# Fitting a nanobody to a bacterial DsrE/DsrF-like protein

The nanobody studied here covers a mixed surface of helices, strands and loops on a bacterial protein of the DsrE/DsrF-like family. Acidic and basic side chains lie there alongside nonpolar ones and stretches of accessible backbone.

Target sequence: MTTKPKDGVFIHVSRGAESAQRVLMALTLAEKMSENKDVLLFFDIKGVEVPLKDAESIELKSFESSQTLLTRLIEKGVSICICPMCLKAADLTPESLLPGVRLAEKEAFFEFTQGRILSLDY

Starting nanobody: EVQLVESGGGLVQPGRSLTLSCAASGFTFSIDYMGWYRQAPGKQRELVAAIVDKTTLYADSVKGRFTISRDNAKNSIYLQMNSLRPEDTALYYCAARNSVTNYRMYWGQGTQVTVSS

Here is the predicted structure of the unmutated complex.
């Protein structure tokens, strides 16, 4: 029996609805990679507008919507966090976040970075 | 260090009820995700019910029959399973995460539920 270190996948999203395909690709890949890897999905800059309660669903032909993808990611327990400084800069508070989305935590990031880590930036 | 221990599985007849329990240890503050998953032979693991912060979630196949609940003082969650059907037969796993300290999910070893005549 072989034991492999758990792989981590860090998916960074700094774009919002203005880059619909980038956002939808990131969410799609996060779900697919979460099937057998630990995934952390991190939103900052313009990306803070995506995982909000009142965010308009991002739609693009041939993709599932951001609302559908985020709902499934949260249900599957994929870790989704958001930059606190960027949220504040957008005049938003943690109460604006979808349930299950949390402010980024330094210690949790350190714990995530053990083993092999694939980093994808969108 | 973090440990999840499931209990309450067993063999029951269709239409009967079971209560599953999952106790978490090694956490010293709130757990922001706890859930029950199940895996039947030859099938993928699927979500049954979860608590995400203050919101409860249920798979469509169990809505109205199963109820998830949480006892914060005991750092435990429960799954009340009513009106059990043969298709509920599976290995039931507890999962939890505390995003303050770790973005990775912790999993228990599972408890078997078998529903048959």
């Amino acid at each position: 029996m072989t034991t492999k270190p758990k792989d981590g996948v860090f998916i960074h999203v700094s774009r919002g609805a203005e880059s619909a395909q980038r956002v939808l690709m990131a969410l799609t890949l996060a779900e697919k990679m979460s099937e057998n890897k630990d995934v952390l999905l991190f939103f900052d800059i313009k990306g803070v507008e995506v995982p909000l309660k009142d965010a308009e669903s991002i739609e693009l032909k041939s993709f599932e919507s951001s609302q559908t993808l985020l709902t499934r990611l949260i249900e599957k327990g994929v870790s989704i966090c958001i930059c606190p400084m960027c949220l504040k800069a957008a005049d938003l508070t943690p109460e604006s976040l979808l349930p299950g989305v949390r402010l980024a935590e330094k210690e949790a990031f350190f714990e995530f970075t053990q083993g092999r880590i694939l980093s994808l930036d969108y | 260090e973090v440990q999840l221990v499931e209990s309450g599985g067993g063999l029951v007849q269709p239409g009967r009820s079971l209560t599953l329990s999952c106790a978490a240890s090694g956490f010293t503050f709130s757990i922001d995700y706890m859930g029950w998953y199940r895996q039947a032979p030859g099938k993928q693991r699927e979500l049954v019910a979860a608590i995400v912060d203050k919101t409860t979630l249920y798979a469509d196949s169990v809505k109205g029959r199963f109820t998830i609940s949480r006892d914060n003082a005991k750092n435990s969650i429960y799954l009340q399973m009513n009106s059990l059907r043969p298709e509920d037969t599976a290995l039931y796993y507890c999962a939890a995460r505390n995003s303050v300290t770790n973005y990775r999910m912790y999993w228990g070893q599972g408890t078997q539920v078998t529903v048959s005549s």

Residues are numbered sequentially along each chain, not by an antibody scheme. The binder meets the target with its three variable loops, CDR1, CDR2 and CDR3, and part of its framework. Nothing here is measured in a laboratory: structures and effects on binding are all computed. Each design makes one or two swaps in the current lead, the best sequence so far, and is compared with it.

## Design 1: V100K

What happens when lysine replaces valine in the starting nanobody's CDR3?

Result: V100K is predicted to strengthen binding greatly, and this design becomes the current lead. The valine only grazes target E105, E107 and A108, whereas the lysine forms a salt bridge with E105. A long, positive side chain probably suits this acidic neighbourhood better than a short, nonpolar one.

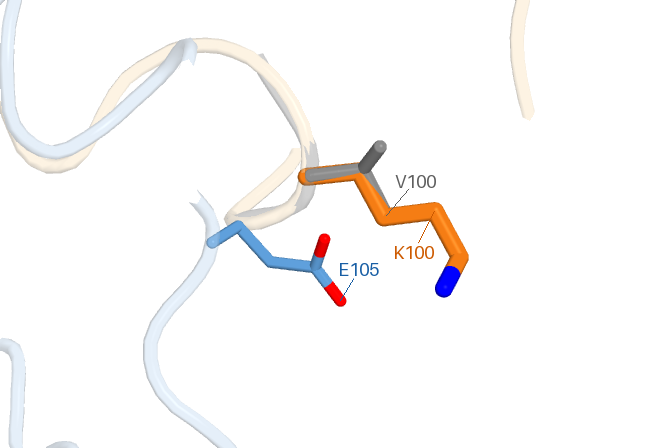
V100K beside target E105, with the old side chain in gray, the new one in orange and the target in blue. Dashes in these pictures mark polar contacts in a single prediction; the text follows the consensus of the predictions, so the two can differ.

## Design 2: Y103E

How does glutamate fare in place of this CDR3 tyrosine?

Result: The swap is expected to hurt badly, so Y103 stays. The tyrosine rests against target L40, S79, C81, A108 and F109 and hydrogen-bonds to the backbone of E105. Glutamate loses the F109 and E105 contacts, although it keeps the rest and adds others, including a salt bridge with target R102. Meanwhile, binder D32 loses its own bridge to R102, and binder R97 ends up near that like charge. The likely cost is a charge in a largely nonpolar site, together with disturbed pairing nearby.

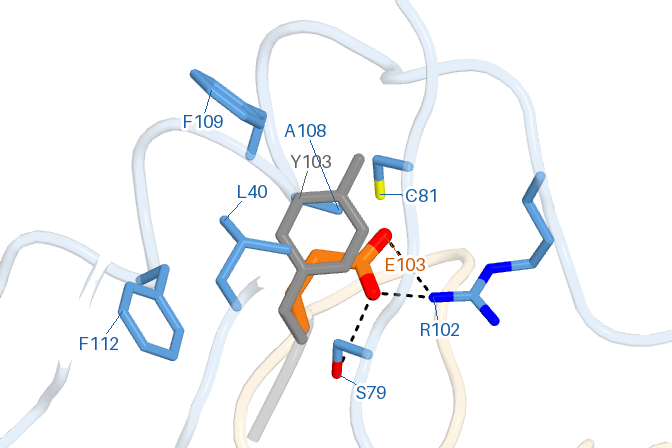
Y103E among target L40, S79, C81, R102, A108, F109 and F112.

## Design 3: D32N

What if this CDR1 aspartate becomes its neutral counterpart, asparagine?

Result: Predicted binding weakens sharply, and the swap is dropped. D32 lies against target R102 and forms a salt bridge with it. With asparagine, the nanobody cannot be placed reliably, so its new contacts are unknown. Because the two side chains are close in size, the lost charge is the likeliest cause.

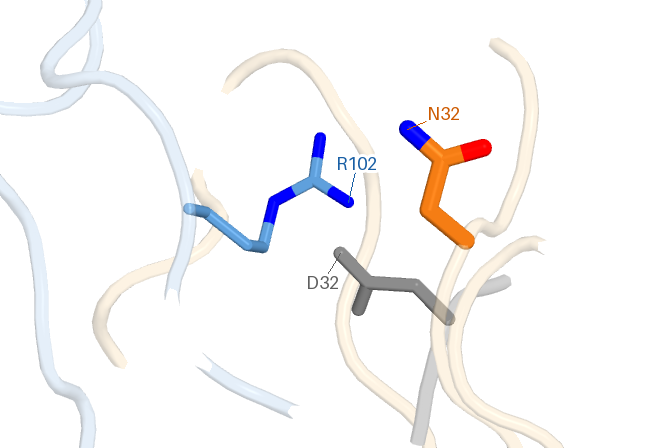
D32N next to target R102.

## Design 4: D32R

And what does arginine do at the same CDR1 position?

Result: D32R is expected to hurt severely, leaving the current lead in place. No dependable bound arrangement emerges. The swap replaces the acidic partner of target R102 with a bulkier, positive group, plausibly turning attraction into repulsion. Both swaps here point to a need for negative charge.

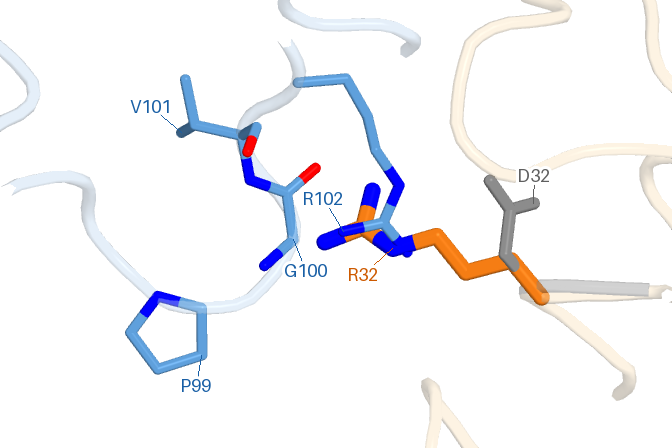
D32R laid onto the current lead's pose, near target P99, G100, V101 and R102.

## Design 5: S99R

Does exchanging a small CDR3 serine for arginine help or hurt?

Result: It is predicted to weaken binding by a wide margin, so serine remains. S99 makes only glancing contact with target R102, E105 and A108, and the variant's position on the target is uncertain. Crowding or repulsion from R102 could be responsible, but the contacts do not settle it.

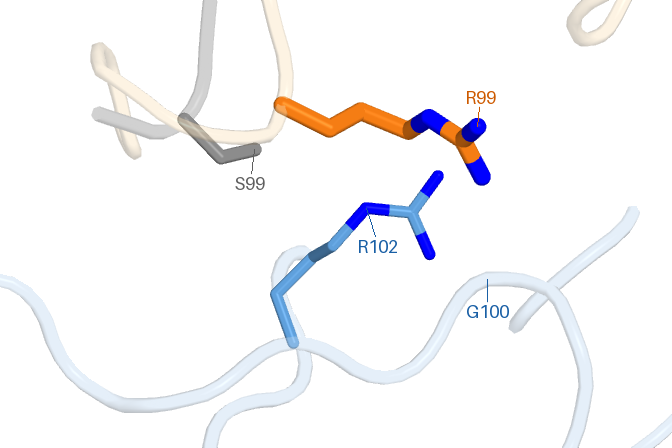
S99R with target G100 and R102.

## Design 6: R97W

What follows when tryptophan replaces the arginine at the start of CDR3?

Result: A large loss of binding is predicted, and the swap is set aside. R97 hydrogen-bonds to the backbone of target G77 and to S79, and also leans on S79. The tryptophan variant yields no trustworthy complex. A rigid ring system probably cannot reproduce the reach and multiple hydrogen-bond donors of arginine.

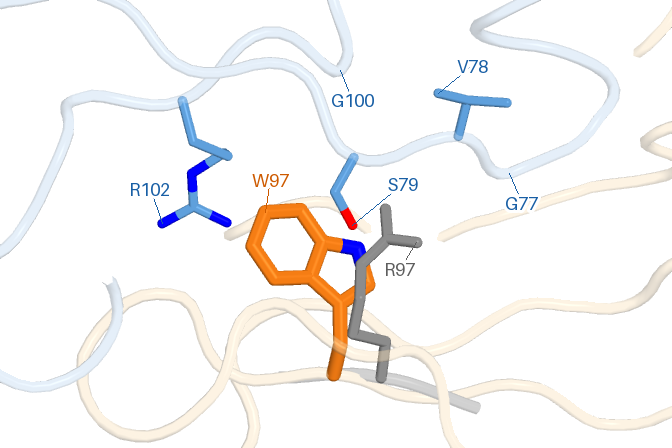
R97W near target G77, V78, S79, G100 and R102.

## Design 7: Y103R and R104N

How do arginine at 103 and asparagine at 104 work together in CDR3?

Result: The pair is expected to hurt greatly, and neither swap is kept. In the current lead, Y103 occupies the largely nonpolar patch. Binder R104 forms a salt bridge with target D38, lies against F112 and hydrogen-bonds to the backbones of K6, F112 and Q114. Both sets of contacts are at risk, but the variant has no clear placement, and the blame cannot be divided.

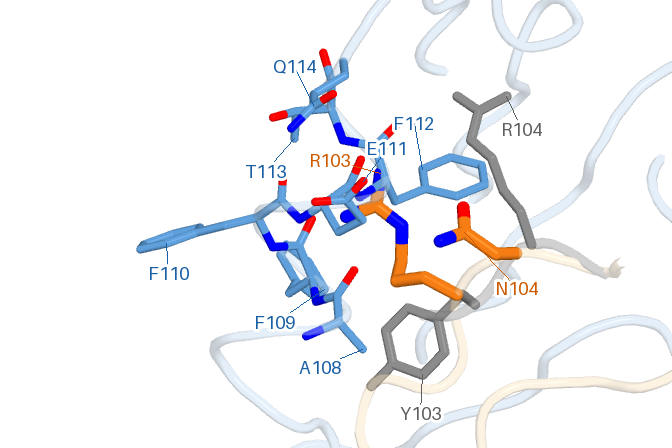
Y103R and R104N laid onto the current lead's pose, beside target residues A108 through Q114.

## Design 8: R97T

What is the effect of a small, polar threonine at CDR3 position 97?

Result: Binding is predicted to weaken steeply, so arginine is retained. How this variant would sit on the target is unresolved. Threonine can form hydrogen bonds, but it is probably too short to span the distance to target G77 and S79 as arginine does.

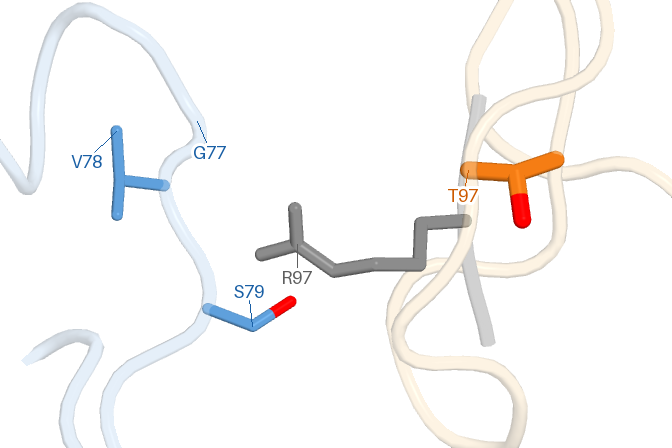
R97T facing target G77, V78 and S79.

## Design 9: R97L and Y103Q

Suppose CDR3 takes leucine at 97 and glutamine at 103: what then?

Result: Together they are expected to hurt heavily, and the current lead stands. Leucine lacks the donors that R97 offers target G77 and S79, while glutamine lacks the ring that Y103 sets against target L40 and F109. Either loss could matter, and the modelled complex is too uncertain to say more.

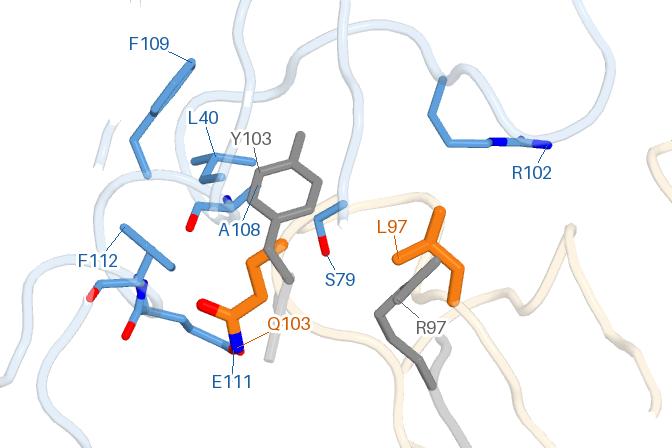
R97L and Y103Q with target residues including L40, S79, R102, F109 and F112.

## Design 10: R104F

How does phenylalanine compare with arginine at CDR3 position 104?

Result: R104F is predicted to weaken binding and is not carried forward. The ring still lies against target D38 and F112, and touches K6 as well. However, the salt bridge to D38 and the hydrogen bonds to the K6, F112 and Q114 backbones disappear, and some contacts shift elsewhere. Packing alone seems unable to replace that polar network.

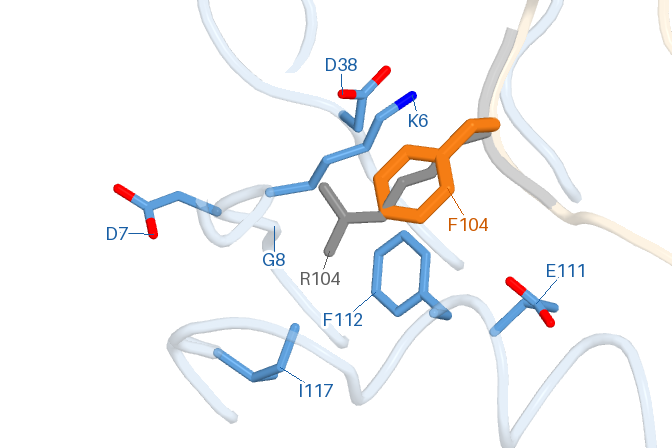
R104F among target residues including K6, D38, E111, F112 and I117.

## Design 11: R97N and K100F

What comes of pairing asparagine at 97 with phenylalanine at 100 in CDR3?

Result: The prediction is much weaker binding, so both swaps are discarded. Phenylalanine cannot form the salt bridge that K100 makes with target E105, and asparagine may fall short of target G77 and S79. With no reliable structure and two simultaneous changes, the share of each remains unknown.

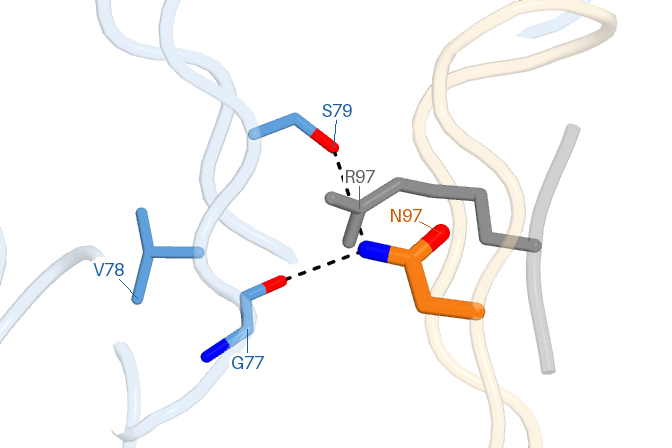
The R97N swap of this pair, with target G77, V78 and S79.

## Design 12: R97D and S99L

Where does binding go with aspartate at 97 and leucine at 99 in CDR3?

Result: This combination is expected to hurt a great deal and is left behind. It gives no settled binding geometry. Aspartate cannot donate arginine's hydrogen bond to the target G77 backbone, and leucine adds bulk where serine just brushes target R102. Either or both may contribute.

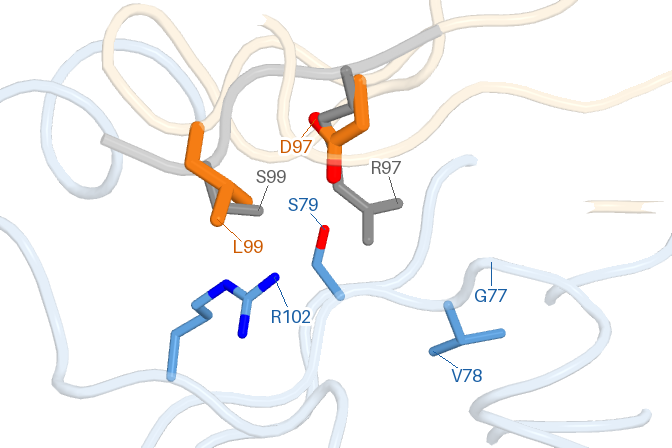
R97D and S99L laid onto the current lead's pose, by target G77, V78, S79 and R102.

## Design 13: L57V

What does shortening this CDR2 leucine to valine do?

Result: L57V is predicted to strengthen binding, and it joins K100 in the current lead. Both side chains rest against target E75, and the only other contact change is a lost hydrogen bond from binder D53 to the target G100 backbone. The contacts therefore do not explain the gain, though less nonpolar bulk beside a charged glutamate may be favorable.

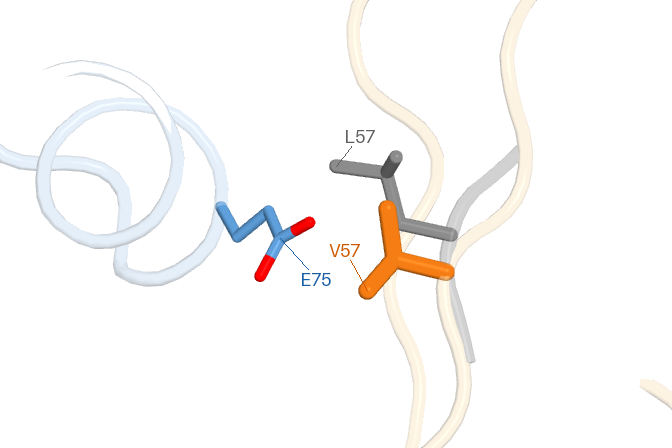
L57V against target E75.

## Design 14: V57T and M105L

How does the nanobody respond to threonine at 57 in CDR2 and leucine at 105 in CDR3?

Result: The two swaps are expected to help, and both pass into the current lead. Threonine is shaped like valine and keeps the contact with target E75, while its hydroxyl adds a hydrogen bond to it. Binder M105 sits against target G77, whereas leucine only skims K76 and G77. Elsewhere, binder L47 gains contact with target K76, and binder Y103 with target F112. The new hydrogen bond is an appealing explanation, but neither swap is tested alone.

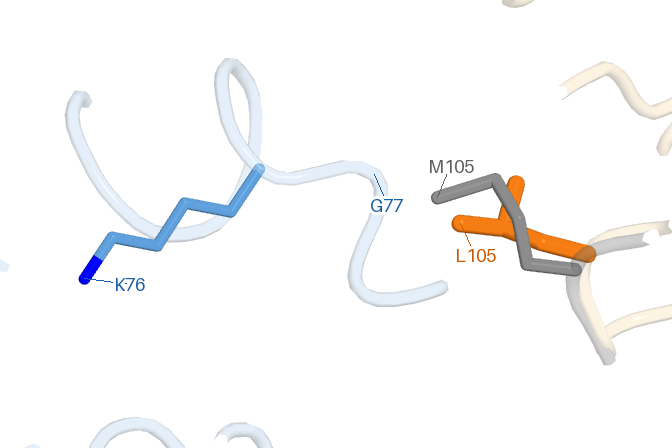
The M105L swap of this pair, beside target K76 and G77.

## Design 15: R97F

What happens with phenylalanine at CDR3 position 97?

Result: R97F is predicted to weaken binding substantially, and arginine stays. The ring touches target G77, but the hydrogen bonds to G77 and S79 are gone. Other contacts vanish too: binder D32's backbone hydrogen bond to target R102, and the packing of binder L47 and T101 against target K76 and E107, respectively. This suggests that R97 helps seat the wider interface.

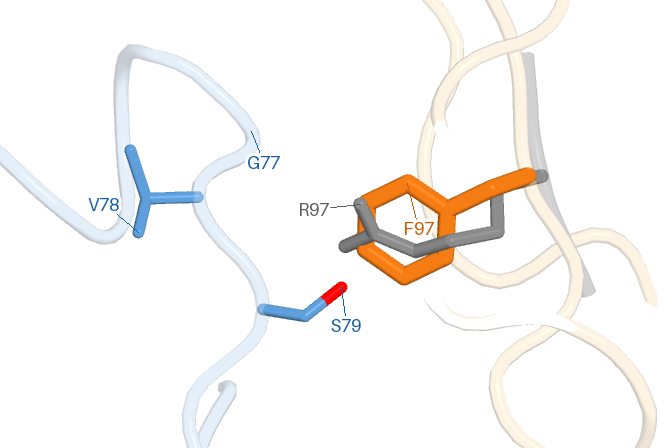
R97F alongside target G77, V78 and S79.

## Design 16: Y33S

How does serine do in place of this CDR1 tyrosine?

Result: The swap is expected to hurt markedly, so Y33 is kept. The tyrosine lies across target E75, K76 and G77 and hydrogen-bonds to the E75 backbone. The serine variant cannot be positioned with any certainty. It retains a hydroxyl, but probably misses the ring that both covers this surface and carries the hydroxyl within reach.

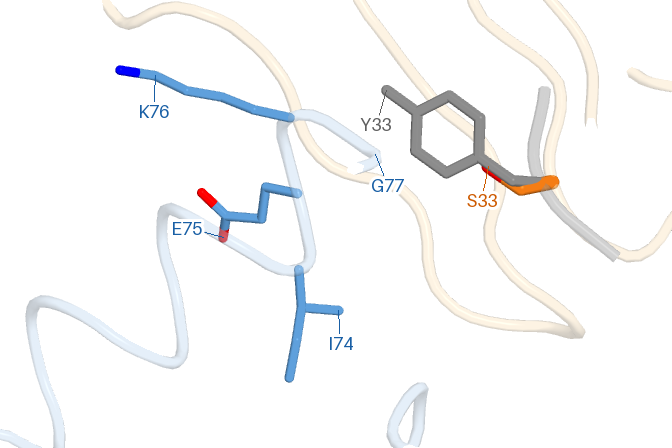
Y33S laid onto the current lead's pose, near target I74, E75, K76 and G77.

## Design 17: R97D

What does aspartate at CDR3 position 97 do on its own?

Result: Far weaker binding is predicted, and the current lead is unchanged. The model offers no credible placement for the variant. A short, acidic side chain presumably cannot replace arginine's hydrogen bonds to target G77 and S79. Every substitute tried here lacks arginine's combination of length and multiple donors.

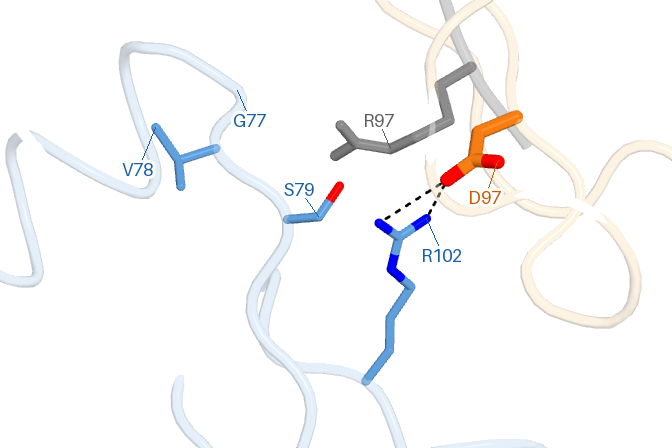
R97D with target G77, V78, S79 and R102.

## The best design: V100K, L57T and M105L

Design 14 ranks highest overall. It is predicted to bind far more strongly than the starting nanobody, and its interface is modelled with confidence.

Final sequence: EVQLVESGGGLVQPGRSLTLSCAASGFTFSIDYMGWYRQAPGKQRELVAAIVDKTTTYADSVKGRFTISRDNAKNSIYLQMNSLRPEDTALYYCAARNSKTNYRLYWGQGTQVTVSS

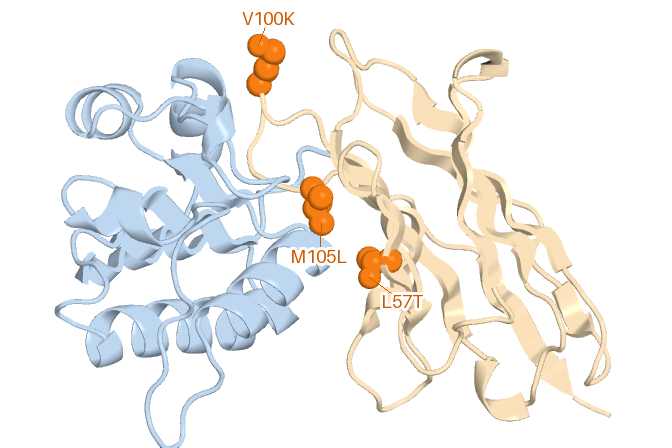
The whole final complex, with the target in pale blue, the binder in pale orange and the side chains that differ from the start as orange spheres.

## What this target wants from a binder

The predictions favor an interface built around three CDR3 residues. Binder position 97 calls for arginine, which hydrogen-bonds to target G77 and S79. Position 103 suits tyrosine, whose ring covers the patch around target L40, C81, F109 and F112. Position 104 suits arginine, which pairs with target D38 and bonds to nearby backbone. In CDR1, the preference is for a negative D32 facing target R102 and an aromatic Y33 across target E75 to G77.

Around this core, lysine at binder position 100 gives the largest predicted gain, probably by complementing target E105, although that salt bridge does not feature among the final model's contacts. A small, branched residue is favored at binder position 57, either valine or, in company with L105, threonine.

The predictions argue against neutralizing or reversing binder D32, shrinking Y33, putting arginine at 99 or a charge at 103, and trading the hydrogen bonds of R97 or R104 for aromatic bulk. A new salt bridge is not automatically a modelled gain, so check whether it takes a partner away from another binder residue.